Side-chain changes in a minibinder against a bacterial riboflavin-specific deaminase

Target, riboflavin-specific deaminase: MTRDELEHFMREALQEGRRAYPACAPNPPVGCVIVRDGAIIARGYTQPPFEHHAEPMALAAVEGSLEDAVMFVTLEPCSFHQKTPSCAREIIRRRVGALHAAMLDPHPRNRGAGIEMLRAADVVTSVGLGSAEARRDLEPHLWRPTD

Starting binder, 94 residues: NNFANMSPRNQAIELKARRRKKKVRKRMERQVAKLDKKVAKLQKKLAKAKKAGDQKGINRTEKQIHQVMDKIDAGYASMVAQVVPIDQEAAARM

Computed backbone of the complex, before any changes:
Amino acid sequence: MTRDELEHFMREALQEGRRAYPACAPNPPVGCVIVRDGAIIARGYTQPPFEHHAEPMALAAVEGSLEDAVMFVTLEPCSFHQKTPSCAREIIRRRVGALHAAMLDPHPRNRGAGIEMLRAADVVTSVGLGSAEARRDLEPHLWRPTD
Amino acid sequence: NNFANMSPRNQAIELKARRRKKKVRKRMERQVAKLDKKVAKLQKKLAKAKKAGDQKGINRTEKQIHQVMDKIDAGYASMVAQVVPIDQEAAARM
């Protein structure tokens, strides 16, 4: 996949995330696309509270193994559960072949742990693609130090 | 993926590391599968408590689900802790 293709698909993920706000509040407006053979086969974005995050929404739209697919997501997948399994766990369970995250999640319980978990499970990962735009869209909604 | 560009020696090191990591992952997956079954049973118990309006049963069952899901998260964390040194050892040999 060329640099231009990578940038294109991350921009598509960013556009998906912009559909999430304000209904997603207080959760960050994350966007996600799944790509196979140069085509988007699934899309997702953060749903209202207690509903799907972006990644589970996209994963639910496709069946079978995703070993030949690439996920683009605007924020690092969560490594820990809340009321539902963590997104990183579901990405591993579905055998997603590669994942590009625009930025790391600054939350102390994540902060790279999601990417590390994916890598340990042989998901090919990168961080930083489209980060300036992702930070502008997401940072107001993300964890930050109270001090 | 730079595997094809590695020397035969480095390819052998990489393949050994991949086999070791796969064993760690499979062991974790088997452990998590047992915990997933427990979560599924607890989810059915929770649905029954909700239909009955049993608030104490709801609270207790939600706590139990949370505890099992913590063990699942710990299983993945343990996999990472075992895999990272395997990659570090392989890289150091190259």

The site comprises a target loop from S79 to P85, helical residues R89, I92, R93, E116, M117, A120 and A121, and loop residues R95 and D122. Two binder helices face it. All structures and effects on binding described here are computed predictions, not laboratory measurements. Each design is made from the running best, initially the starting binder, and compared with it.

Design 1 combines K21->N and D73->L. Binder K21, in the first helix, has no steady contact; D73, in the second, rests against target F80 and H81 and hydrogen-bonds to the H81 backbone. Introduced together, the changes are predicted to impair binding severely. The model cannot place this variant with confidence. Leucine cannot form the hydrogen bond, a plausible cause, although neither change is tested alone.

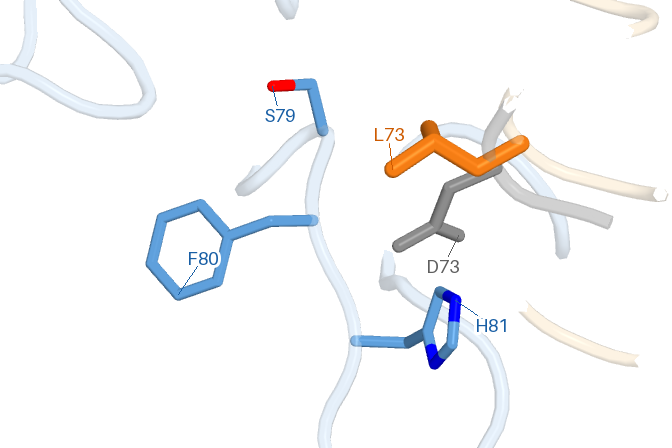
D73->L near target S79, F80 and H81, with the old side chain gray, the new one orange and target residues blue. Only one of the repeated predictions is pictured each time, with dashes for its possible hydrogen bonds; the description keeps to bonds found in a majority of the models.

Design 2 pairs R25->Y with D73->N. Binder R25, in the first helix, lies against target A121 and hydrogen-bonds to its backbone, close to the like-charged target R95; D73 holds the loop as before. Relative to the running best, the pair seems to strongly disfavor complex formation in the model. No reliable pose emerges. Asparagine keeps the shape of aspartate without its charge, which may matter, but the loss of R25 could also be responsible.

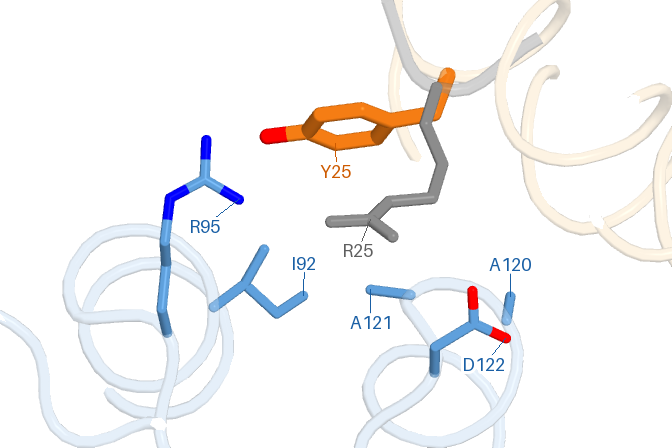
R25->Y, overlaid on the earlier pose, with target I92, R95, A120, A121 and D122.

Design 3 carries M69->L and D73->N, both in the second helix. Binder M69 lies across target H81, T84 and P85, beside the D73 contacts with F80 and H81. The changes render the binder much less sticky toward the target, as modelled. L69 retains only target T84, and N73 merely grazes the loop. All three designs replacing D73 fare badly, suggesting that the loop needs this carboxylate, though each includes another change.

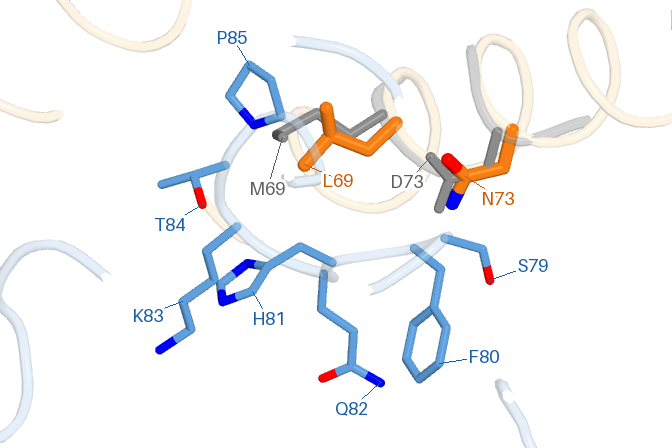
M69->L and D73->N beside the target loop from S79 to P85.

Design 4 makes R25->E and M69->F, altering the binder's contacts with target A121 and with H81, T84 and P85. Afterward, the binder is expected to hold the target far more loosely than the running best does. Its placement is uncertain. Glutamate might complement target R95, but it cannot donate arginine's hydrogen bond to the A121 backbone; the effect of the phenylalanine cannot be separated here.

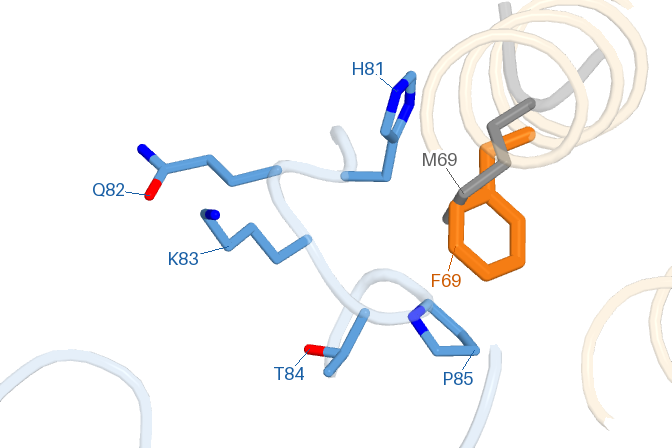
M69->F with target H81, Q82, K83, T84 and P85.

Design 5 introduces K21->R and M79->F. Binder K21 has no lasting partner, while M79, in the second helix, covers target A120 and A121. By the model's reckoning, the variant is a stronger binder, and it becomes the running best. R21 forms a salt bridge with target D122, and F79 covers the same alanines, whose small side chains probably leave room for a flat ring. Binder E29 also gains a salt bridge with target R95, and the side-chain hydrogen bond to target H81 passes from binder D70 to D73. Either change, or both, may account for the gain.

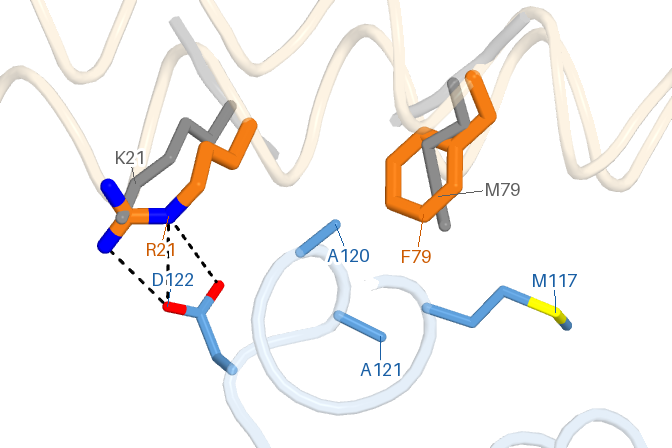
M79->F and K21->R with target M117, A120, A121 and D122.

Design 6 tests R18->Q and R21->Y in the first helix. Binder R18 only brushes target D122, whereas R21 forms a salt bridge with it. Applied to the running best, the changes heavily disfavor predicted binding. The model finds no dependable arrangement. Removing two positive charges beside an acidic target residue is the likely explanation.

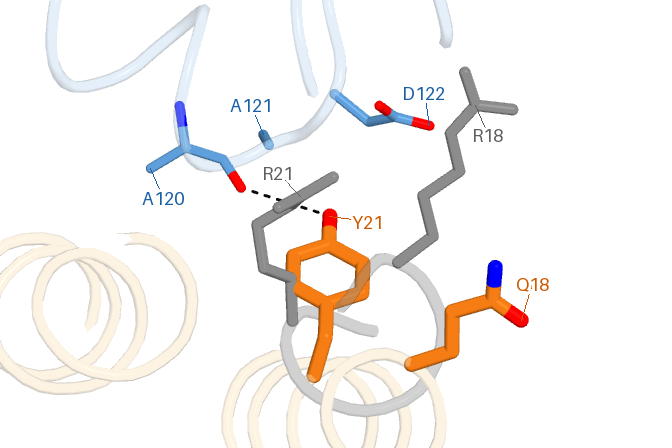
R21->Y and R18->Q with target A120, A121 and D122.

Design 7 combines M69->F and F79->Y. Binder M69 now touches target H81, K83, T84 and P85, and F79 sits on target A120 and A121. When introduced into this binder, the pair greatly impairs computed binding. No trustworthy pose results. A hydroxyl may be unwelcome against the nonpolar alanines, but this design cannot distinguish that from an effect at position 69.

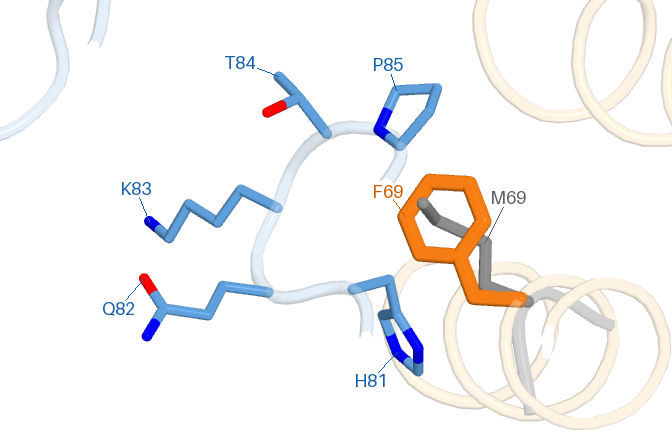
M69->F, overlaid on the earlier pose, with target H81 through P85.

Design 8 makes the single change E29->R, at a first-helix residue that forms a salt bridge with target R95. Relative to the running best, it seems to sharply disfavor formation of the modelled complex. The binder has no well-defined placement. Charge reversal presumably turns attraction into repulsion, particularly with binder R25 already near R95.

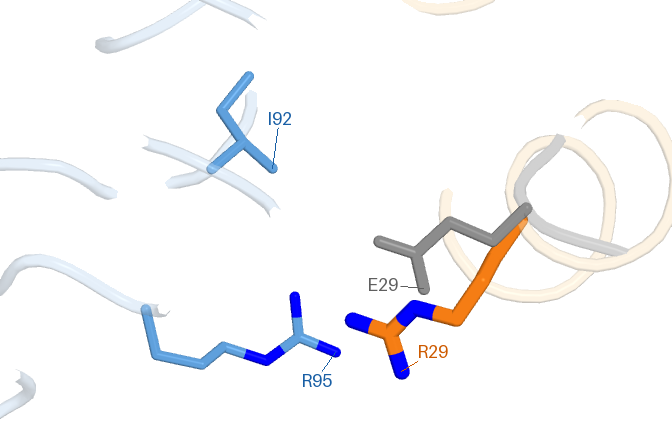
E29->R, overlaid on the earlier pose, with target I92 and R95.

Design 9 introduces V84->R at a second-helix position with no steady target contact. In the prediction, this renders the binder stickier toward the target, and the change is carried forward. R84 forms a salt bridge with target E116, while the side-chain hydrogen bond to target H81 returns from binder D73 to D70. The long, positive side chain probably helps by reaching an acid that valine cannot.

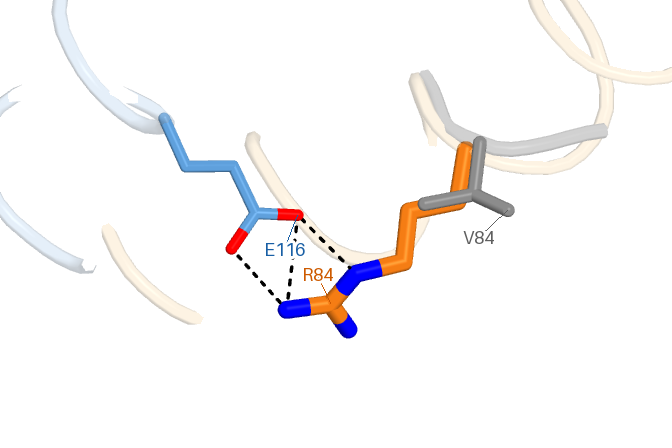
V84->R with target E116.

Design 10 pairs H66->D with D87->T, both in the second helix. Binder H66 leans on target H81, and D87 has no stable contact. After these changes, the binder is predicted to hold the target more tightly than the running best does, and both are retained. D66 hydrogen-bonds to target H81, as does D73 in place of D70, while T87 remains without a partner. Aspartate plausibly suits the histidine's polar ring, but a contribution from T87 cannot be excluded.

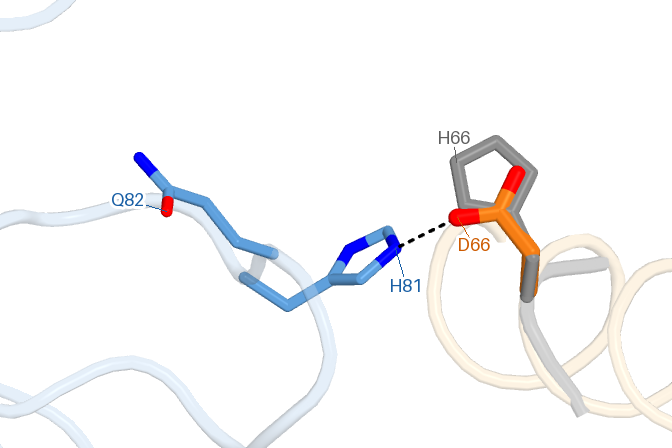
H66->D with target H81 and Q82.

Design 11 tests E14->H. Binder E14, in the first helix, lies near the like-charged target D122. By the model's reckoning, the variant is about as good a binder as the running best, which stays unchanged. H14 makes no steady contact, so any repulsion relieved appears to have been unimportant.

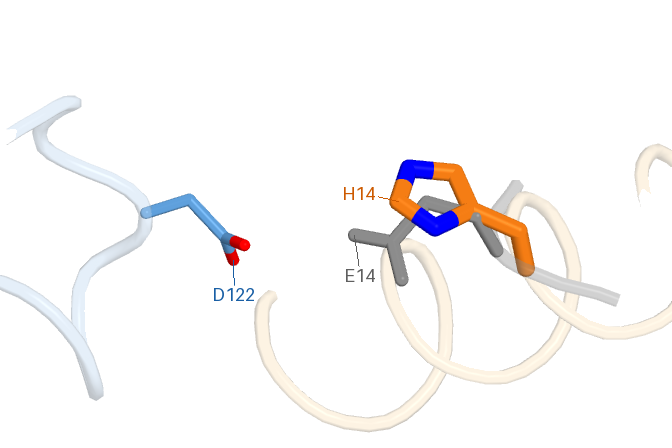
E14->H with target D122.

Design 12 makes M69->F alone, replacing the methionine that spans target H81, K83, T84 and P85. Applied to the running best, it is roughly binding-neutral in the model and is not adopted. F69 keeps all of these partners except K83, so the loop evidently accepts an aromatic ring. This points toward R25->E and F79->Y as the liabilities in designs 4 and 7, although the surrounding binder sequence has since changed.

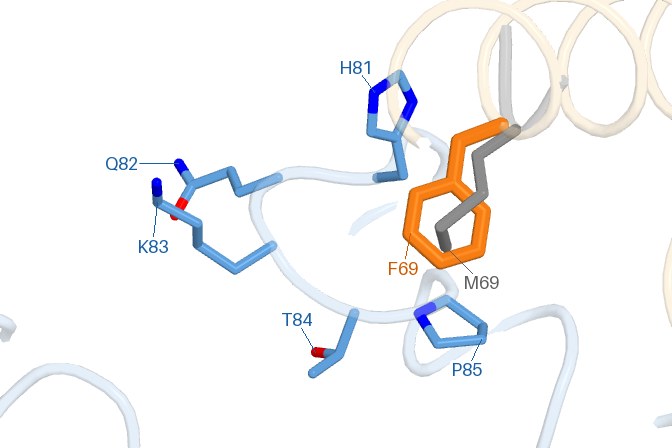
M69->F beside target H81, Q82, K83, T84 and P85.

Design 13 combines R21->K and F79->S, at the binder's salt bridge to target D122 and its cover over target A120 and A121. Introduced together, they are predicted to impair binding severely. K21 scarcely reaches D122, and binder S79 has no steady contact. Binder R25 pairs with D122 instead, and the bridge from binder E29 to target R95 disappears. Because the starting binder also has K21, the uncovered alanines are a likely factor, though the effects are not separated.

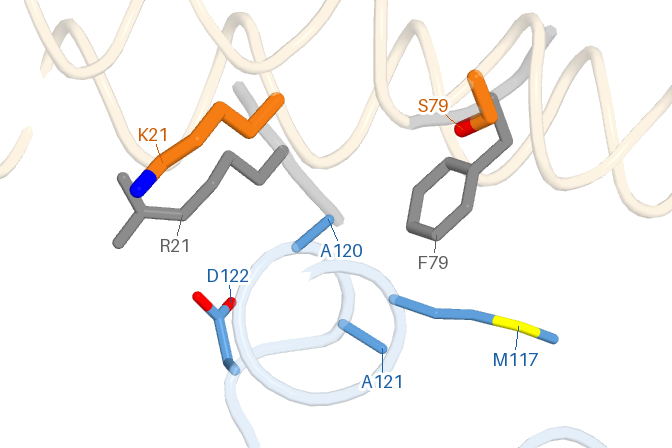
F79->S and R21->K with target M117, A120, A121 and D122.

Design 14 carries R21->N and M69->R. The original binder residues engage target D122 and the H81 to P85 stretch, respectively. Relative to the running best, the pair seems to strongly disfavor complex formation in the prediction. N21 has no lasting contact, and binder E29 again loses target R95. R69 touches target H81 and hydrogen-bonds to the K83 backbone, but leaves T84 and P85. That bond apparently cannot offset the lost salt bridges and nonpolar packing.

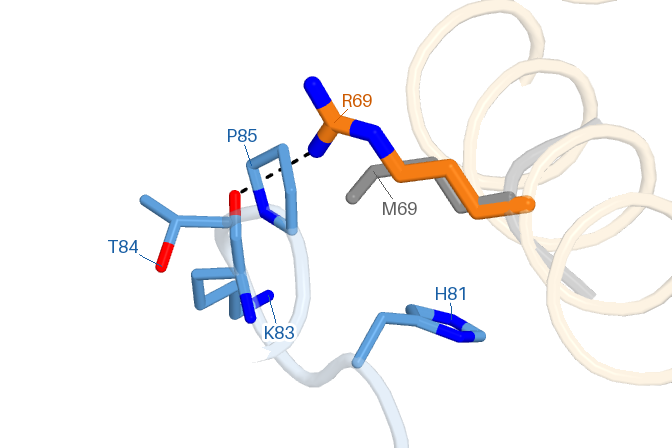
M69->R with target H81, K83, T84 and P85.

Design 15 makes R21->I and Y76->W. Binder R21 pairs with target D122, and Y76, in the second helix, lies against target R89 and M117. These changes render the modelled binder less sticky toward the target. W76 keeps both partners and adds target I92, but I21 only skims target A120, and the salt bridges to D122 and R95 are gone. Their loss probably outweighs any benefit from the larger ring, whose effect alone is unknown.

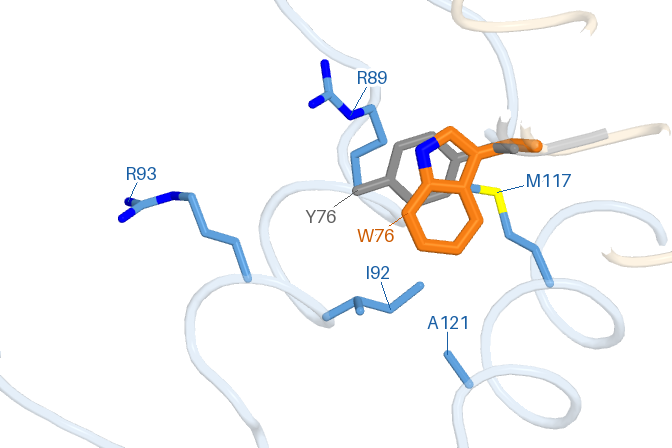
Y76->W with target R89, I92, R93, M117 and A121.

Design 16 tests D70->S at a second-helix residue resting against target H81. After this change, the binder is expected to hold the target about as tightly as the running best, which is kept. S70 makes only glancing contact with H81. With binder D66 and D73 supplying the hydrogen bonds, this aspartate appears dispensable.

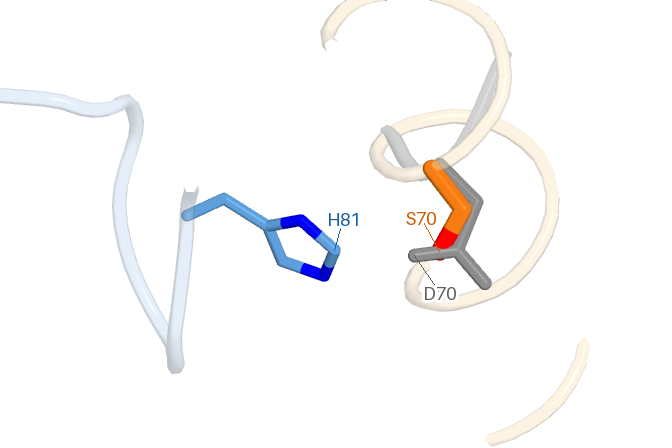
D70->S with target H81.

Design 17 introduces V80->Y where the binder's second helix meets target E116 and M117. By the model's reckoning, the variant is a much weaker binder than the running best. Y80 touches E116 but not M117, and binder R84 loses its salt bridge to E116, although Y76 gains target I92. The ring is probably too bulky for this spot and disturbs the neighboring charge pair.

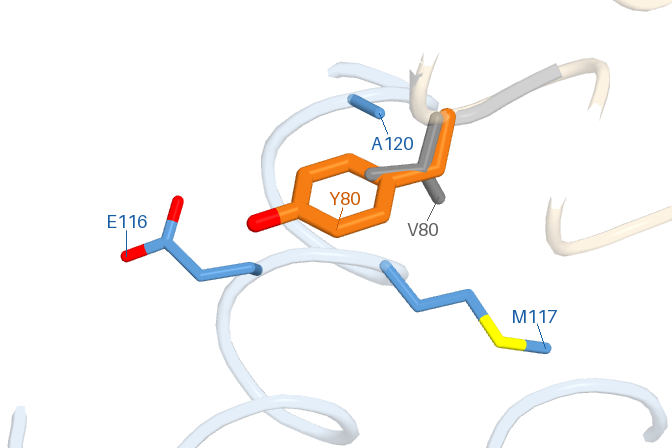
V80->Y with target E116, M117 and A120.

The best overall is design 10, carrying K21->R, H66->D, M79->F, V84->R and D87->T. It has a confidently modelled interface and is predicted to bind far better than the starting binder.

Final binder: NNFANMSPRNQAIELKARRRRKKVRKRMERQVAKLDKKVAKLQKKLAKAKKAGDQKGINRTEKQIDQVMDKIDAGYASFVAQVRPITQEAAARM

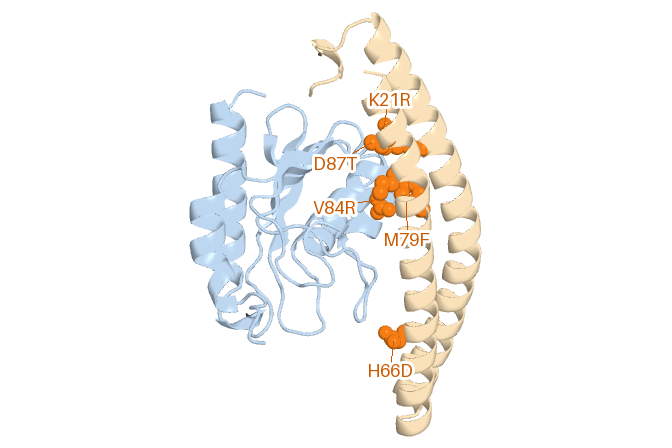
The final complex, with the target pale blue, the binder pale orange and side chains that differ from the start as orange spheres.

Against this target, the predictions favor a nonpolar core flanked by complementary charges. In the core, binder Y76 covers target R89 and M117, F79 covers A120 and A121, and a compact V80 fits against E116 and M117. Binder I72 and V83 add packing on target R89 and A120, but are not varied here. Around the core, the favored binder residues are arginine at 21 for target D122, arginine at 84 for target E116, and glutamate at 29 for target R95; binder D36, also unvaried, pairs with target R89. At the target's H81 loop, the preferred binder has aspartates at 66 and 73 and a large nonpolar side chain at 69, either methionine or phenylalanine. Binder positions 14 and 70 tolerate the replacements tried.

The predictions argue most directly against a positive charge at binder position 29 and a bulky ring at 80. From paired changes, they also argue against replacing binder R21, R25 or D73, or adding polarity at binder position 79.